Editing a minibinder against a tetratricopeptide repeat protein from Enterobacterales

Target sequence: MLYKNGLLKDARCDKIMDLLNSSAQKDFELAYLNIGNLYSTGECVNRDMHEAVIWWEKASIKNNGQAEFNLAGAYMRGDGVFPDSGMADIYLKKSCSHGYAGACDLLKNNIHY

Starting binder, 76 residues: MSEEEEEKKVLKEAKEILSEIRSELVIVFPDEDTREDLYIELQRKLNEAWYKRDYDRALEILKEFLKIIKKEKEKQ

Backbone model:
Amino acid sequence: MLYKNGLLKDARCDKIMDLLNSSAQKDFELAYLNIGNLYSTGECVNRDMHEAVIWWEKASIKNNGQAEFNLAGAYMRGDGVFPDSGMADIYLKKSCSHGYAGACDLLKNNIHY
Amino acid sequence: MSEEEEEKKVLKEAKEILSEIRSELVIVFPDEDTREDLYIELQRKLNEAWYKRDYDRALEILKEFLKIIKKEKEKQ
């Protein structure tokens, strides 16, 4: 079993992770998004896009448009997932429908893709 | 065959099967939400096998799913 948070980092990271995990246990969507973001960047945890996708999928179940935008990008690049432009398109459309304007702008510019 | 060569071969085969799955799903399931739910669930299973580099399992998942869709198509 590895230390999943890497290096026993400073107390700030411990507090951030405790808060986010507690909020996730209460099913708060923003906790899911933010945990996914930490795994995607490797801040406070070892970078792991497979984990990032899992957490963003939880946020997507809560209709979080930012998480769905991030998922679209992951599928386009095959980062943490099997690369699939069809899945990227699915999540991009979900992201727009759930209020993320950036996704809507991309769809408007690629309307026939 | 090296691991890199096997991965490239599996990636190509998997993408071909996925393309066929997408085509067949549109024919068999006219409801878009149903198609998306099925495709997302397929991808979740595929991603677990892919993450573990279990290429035989990844291709098995795709081939079994396609077979089920084609069997459902024949009932229509």
């Amino acid at each position: 079993m590895l230390y999943k948070n890497g290096l026993l980092k400073d107390a700030r990271c411990d507090k951030i992770m405790d808060l986010l995990n507690s909020s996730a246990q209460k099913d708060f969507e923003l906790a899911y998004l933010n945990i996914g973001n930490l795994y995607s960047t490797g801040e406070c945890v070892n970078r792991d896009m497979h984990e990032a996708v899992i957490w963003w999928e939880k946020a997507s179940i809560k209709n979080n448009g930012q998480a769905e935008f991030n998922l679209a990008g992951a599928y386009m690049r095959g980062d943490g997932v099997f690369p699939d432009s069809g899945m990227a398109d699915i999540y991009l459309k979900k992201s727009c429908s759930h209020g993320y304007a950036g996704a809507c702008d991309l769809l408007k510019n690629n309307i026939h893709y | 065959m090296s691991e890199e060569e096997e991965e490239k071969k599996v990636l190509k085969e998997a993408k071909e099967i996925l393309s066929e799955i997408r085509s067949e799903l549109v024919i068999v399931f006219p409801d878009e939400d149903t198609r998306e739910d099925l495709y997302i669930e397929l991808q979740r299973k595929l991603n677990e096998a892919w993450y573990k580099r279990d290429y035989d399992r990844a291709l098995e998942i795709l081939k079994e799913f396609l077979k089920i869709i084609k069997k459902e198509k024949e009932k229509q």

All structures and effects on binding described here are computed estimates, and none has been tested by experiment.

1. Would E36G/Y39W count as an affinity-maturing change? No, predicted affinity erodes badly. On the starting binder's second helix, Glu36 rests against target Ile90, while Tyr39 hydrogen-bonds to target Asp84 and lies against it and Met87. The variant cannot be placed reliably on the target. Glycine may loosen the helix and tryptophan may crowd the site, but their effects cannot be separated.

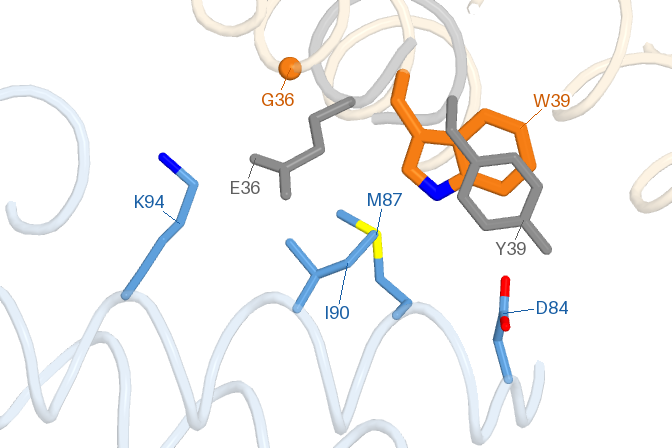
E36G/Y39W near target Asp84, Met87, Ile90 and Lys94, with old side chains in gray, new ones in orange and target residues in blue. Only one of the repeated predictions is pictured each time, with dashes for its possible hydrogen bonds; a bond that most other predictions lack is treated as absent in the text.

2. Is A14K cause for worry or for hope? For worry, as binding is predicted to worsen sharply. Ala14, on the binder's first helix, sits against target Phe82, and with lysine there is no dependable model of the complex. A long, charged side chain probably cannot fit where a methyl group meets the aromatic ring.

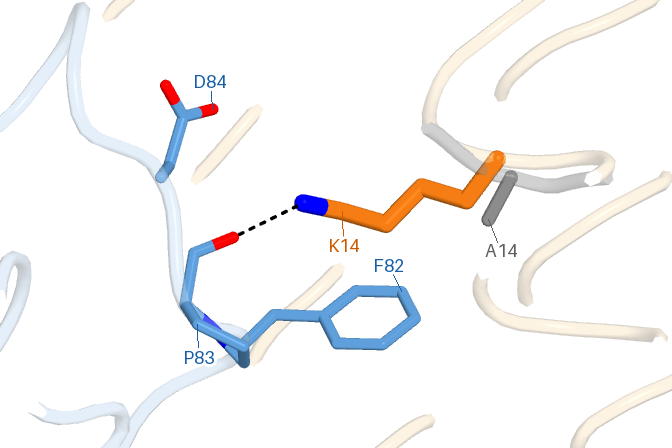
A14K beside target Phe82, Pro83 and Asp84.

3. Which direction does binding move with L18I/I40R? Steeply downward, in the prediction. Binder position 18 touches target Phe82 with either side chain. On the second helix, however, Ile40's nonpolar contact with target Met87 gives way to an arginine close to target Lys94. Repulsion between these positive charges is a plausible cause, although the isoleucine at 18 may contribute.

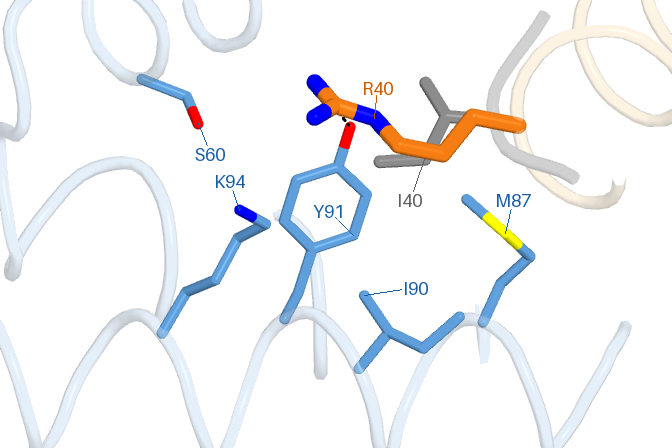
I40R among target Ser60, Met87, Ile90, Tyr91 and Lys94.

4. Is the K15M variant better, worse or the same as the current lead? Worse, by the computed estimate. Lys15 on the binder's first helix leans on target Phe82, and methionine does too. The contacts leave the decline unexplained, but a more hydrophobic side chain is evidently no automatic gain beside this ring.

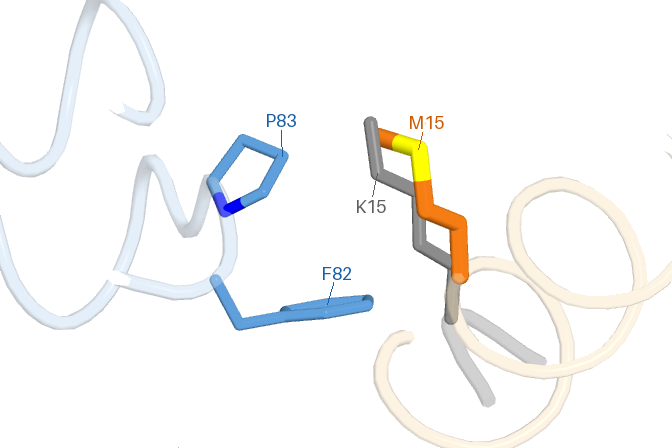
K15M next to target Phe82 and Pro83.

5. What does E36K do to affinity for the target? It lowers predicted affinity a great deal. Binder residue 36 still meets target Ile90, but its charge is reversed. With target Lys93 and Lys94 on the same helix as Ile90, a positive side chain is probably unwelcome here.

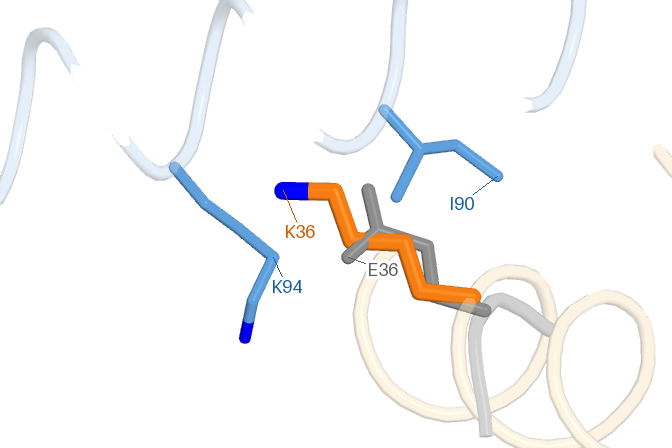
E36K with target Ile90 and Lys94.

6. Is the E36L variant likely to gain or lose affinity? It is expected to lose some, though less than with lysine. Leucine keeps the binder's contact with target Ile90 and might seem its natural partner. The order of glutamate, then leucine, then lysine suggests that charge matters more than nonpolar surface at this position.

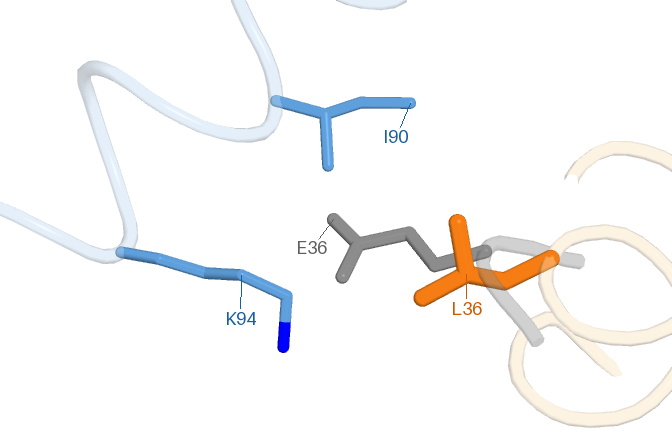
E36L with target Ile90 and Lys94.

7. Would Y51K be considered a step toward higher affinity? No, modeled affinity falls a long way. Tyr51, late in the binder's second helix, lies against target His50, and lysine stays in touch with the same residue. A flexible, charged chain may be a poor substitute for a flat ring against histidine.

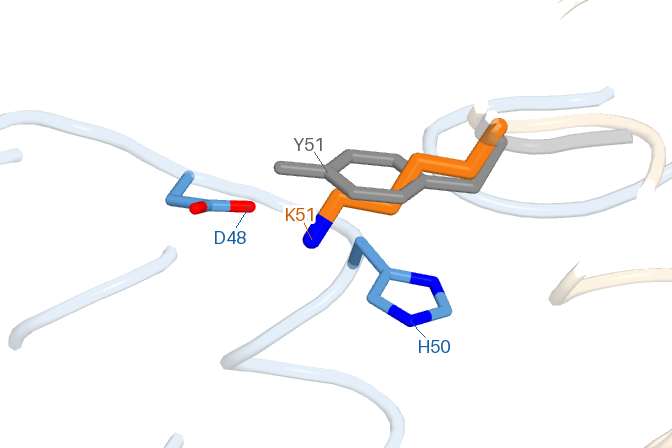
Y51K near target Asp48 and His50.

8. Should W50I leave a designer uneasy or reassured? Uneasy, since binding is predicted to suffer severely. Trp50 reaches from the binder's second helix to target Phe82, and the isoleucine variant finds no convincing position on the target. The smaller, branched side chain probably cannot replace the broad surface that tryptophan offers the ring.

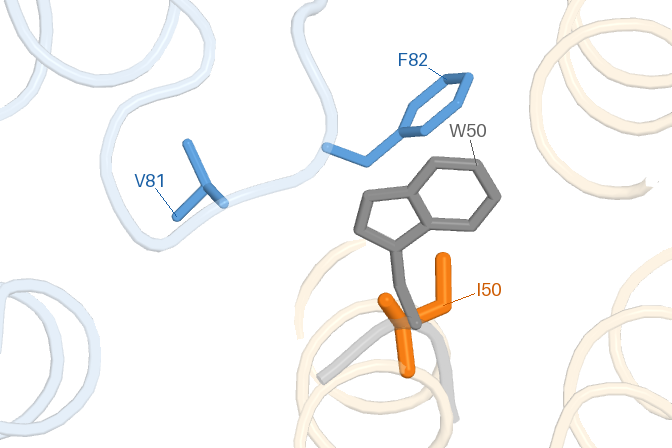
W50I beside target Val81 and Phe82.

9. Which way does Y39R move binding? Nowhere much, as the prediction stays about flat. Binder Arg39 replaces tyrosine's hydrogen bond to target Asp84 with a salt bridge, keeps Met87 and reaches Ile90. Meanwhile, binder Ile40 loses target Met87, and binder Gln43 leaves Asp84 for target Tyr75 and the backbone of Phe82. Gains and losses may cancel, and the starting design remains the current lead.

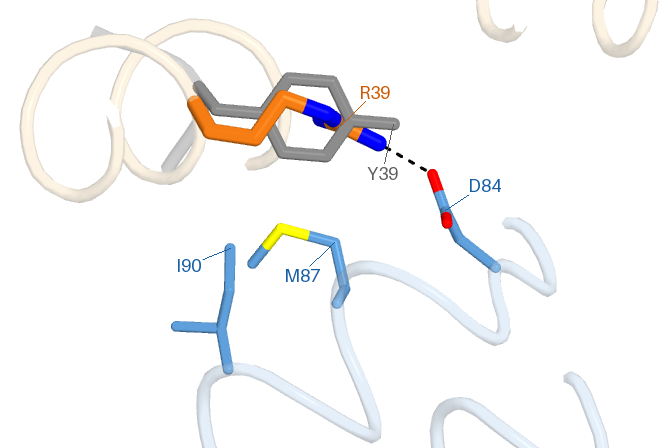
Y39R with target Asp84, Met87 and Ile90.

10. Does the Y51H variant bind better than the current lead, worse or the same? Better, according to the prediction, and the edit is carried forward. Binder His51 sits against target His50 just as tyrosine did, so no new contact accounts for the gain. Given the result with lysine, a ring seems to suit this spot, and the smaller one may fit more comfortably.

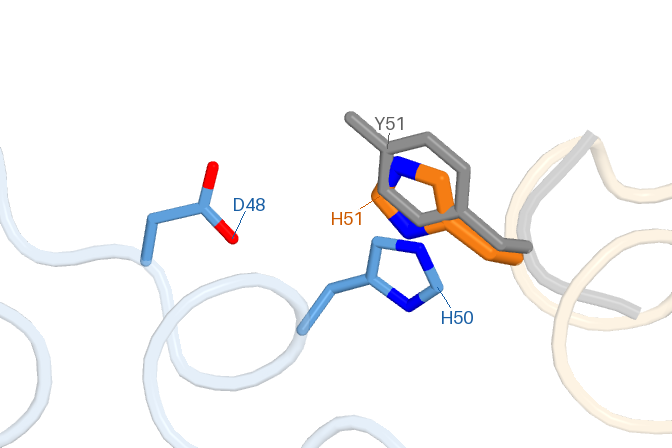
Y51H near target Asp48 and His50.

11. What does L18P/L46Y do to affinity? It greatly reduces the computed affinity. Binder Leu18 and Leu46 meet target Phe82 from the first and second helices, and with both replaced, the binding arrangement becomes uncertain. Proline tends to break a helix and tyrosine could overfill the space around the ring, so either or both may be responsible.

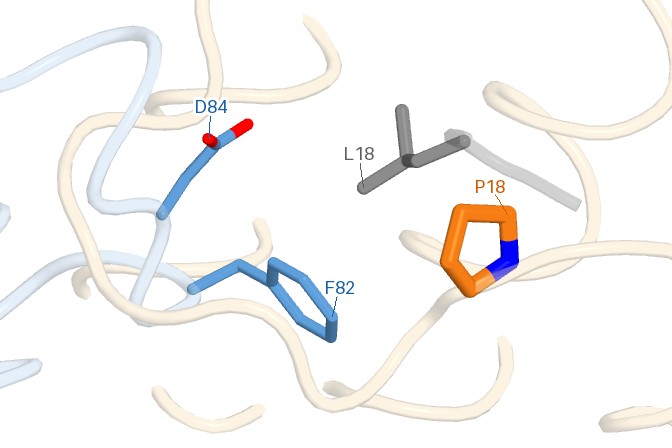
L18P near target Phe82 and Asp84, with the variant laid onto the earlier design's pose.

12. Should the L18Y variant be expected to gain or lose affinity? To lose it, by a wide margin. Binder Tyr18 keeps target Phe82 and adds a hydrogen bond to Asp84, while binder Gln43 picks up target Tyr75. However, binder Lys15 loses Phe82, and binder Tyr39 loses its hold on Asp84. The larger ring appears to make its new bond by displacing its neighbors.

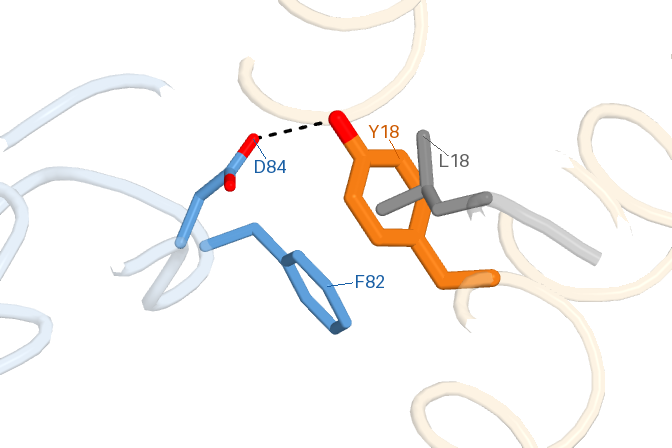
L18Y with target Phe82 and Asp84.

13. Would E72A mature the binder's affinity? No, predicted affinity stays about level. Position 72 is on the binder's third helix, where neither glutamate nor alanine has a lasting contact with the target. The edit is not kept.

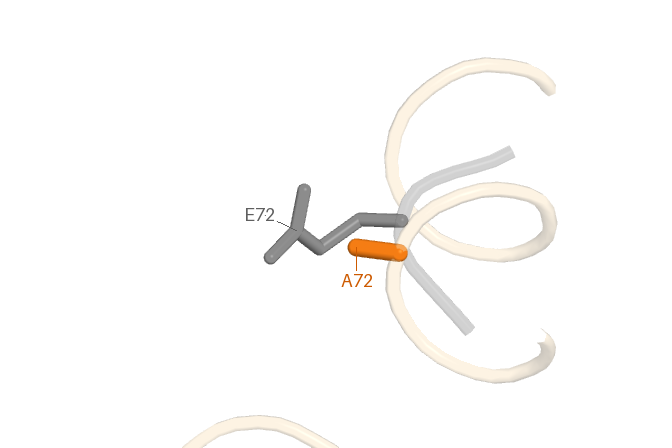
E72A, with no target residue close enough to be drawn.

14. Is R44Y worrying or welcome news for binding? Worrying, because predicted binding weakens. Arg44 on the binder's second helix forms a salt bridge with target Glu57, whereas tyrosine merely rests against that residue. A neutral ring is probably a poorer neighbor for the carboxylate than a positive side chain.

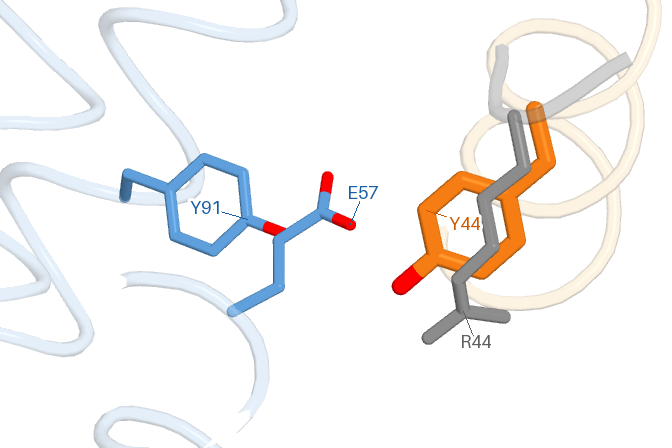
R44Y near target Glu57 and Tyr91.

15. In which direction does Q43S take binding? Upward in the model, and the edit joins Y51H in the current lead. Gln43, midway along the binder's second helix, hydrogen-bonds to target Asp84. Serine bonds to target Tyr75 instead and keeps the contact with Met87. Binder Lys15, Tyr39 and Ile40 gain contacts with target Pro83, Gly86 and Ile90, respectively, which suggests that the shorter side chain lets the surfaces settle closer. The gain comes even though binder Arg44 loses its salt bridge to target Glu57, so that pairing is not indispensable.

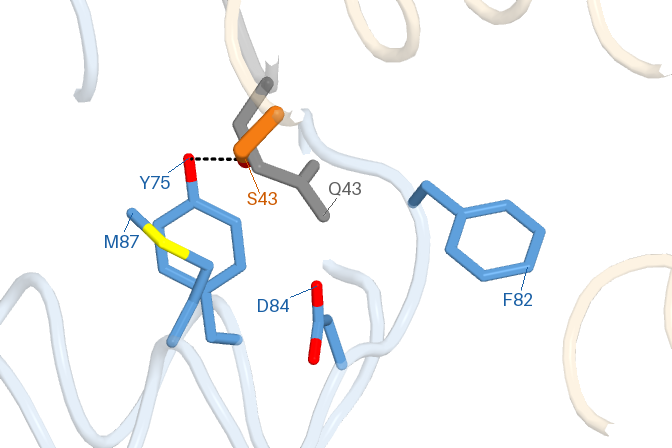
Q43S among target Tyr75, Phe82, Asp84 and Met87.

16. Is the L11A/K73R variant stronger, weaker or the same beside the current lead? About the same, as computed, and neither edit is kept. Shortening Leu11 on the binder's first helix gives up target Pro83 but preserves the contact with Phe82. Position 73, on the third helix, makes no persistent target contact before or after. The leucine's extra reach seems to add little.

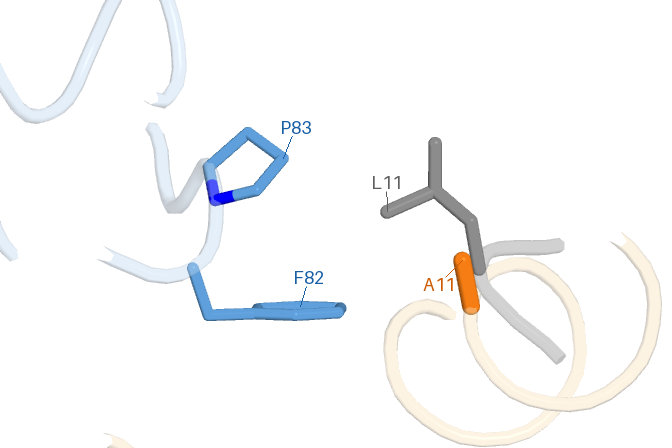
L11A beside target Phe82 and Pro83.

17. What does E24A do to affinity for the target? It leaves predicted affinity essentially unchanged, and the current lead stands. Although position 24 belongs to the binder's first helix, which helps form the interface, neither side chain engages the target consistently.

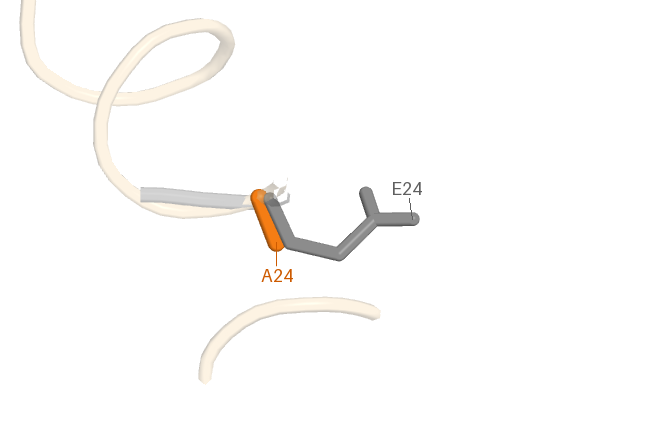
E24A, with no target residue near enough to be shown.

18. Is A14S/E36K likely to gain or lose affinity? The prediction is a loss. Binder Ser14 still touches target Phe82, binder Lys36 still touches Ile90, and binder Leu18 adds a contact with target Asp84. E36K was harmful alone in the starting design, so its charge is the likely suspect, but the effect of a polar serine beside the ring is not isolated.

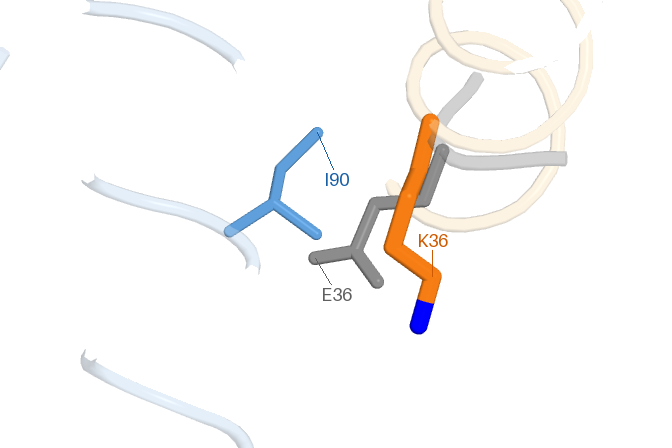
E36K against target Ile90.

19. Would E36D/Y39I qualify as affinity-maturing? Yes, predicted affinity rises, and both edits are kept. Binder Asp36 retains target Ile90 and forms a salt bridge with Lys93. Binder Ile39 gives up tyrosine's contacts with target Asp84 and Gly86, including the hydrogen bond, but stays against the nonpolar Met87 and Ile90. Elsewhere on the binder, Glu32 also pairs with target Lys93, Arg22 reaches Gly86, and Arg44 regains its bridge to Glu57. Better charge pairing and a compact hydrophobic fit may both help, though neither edit is tested alone.

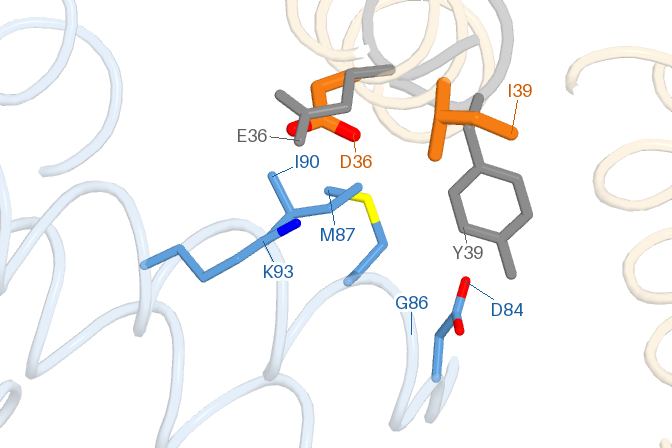
E36D/Y39I with target Asp84, Gly86, Met87, Ile90 and Lys93.

The best design overall combines E36D, Y39I, Q43S and Y51H. It is predicted to bind far better than the starting binder, and its interface is modeled with confidence.

Final sequence: MSEEEEEKKVLKEAKEILSEIRSELVIVFPDEDTRDDLIIELSRKLNEAWHKRDYDRALEILKEFLKIIKKEKEKQ

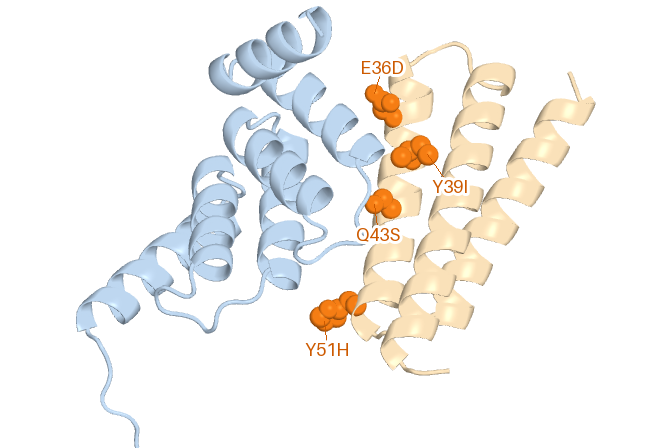
The whole final complex, with the target in pale blue, the binder in pale orange and the side chains that differ from the start as orange spheres.

The predictions favor a binder that closely surrounds the target's loop residue Phe82. Binder Leu11, Ala14, Lys15, Leu18, Leu46 and Trp50 do this, with Asn47 hydrogen-bonding to the loop's backbone and to target Tyr75. Position 14 does best small, 15 as lysine, 18 as leucine and 50 as a large aromatic, while 11 appears more forgiving.

Along the target helix bearing Met87 and Ile90, the models favor isoleucines at binder positions 39 and 40, together with acidic residues at 32 and 36 facing target Lys93. A small serine at binder position 43 suits target Tyr75, and histidine at 51 suits target His50, to which binder Glu48 also hydrogen-bonds. Binder arginines at 22 and 44 complement target Asp84 and Glu57.

The predictions argue against positive charge near the target's Lys93 and Lys94, added bulk around Phe82, and lysine at binder position 51. Variants that put glycine or proline into the contacting helices also fare poorly, though each carries a second edit. An extra hydrogen bond or salt bridge promises little when it costs neighboring contacts, and the edits tried away from the interface bring no predicted gain.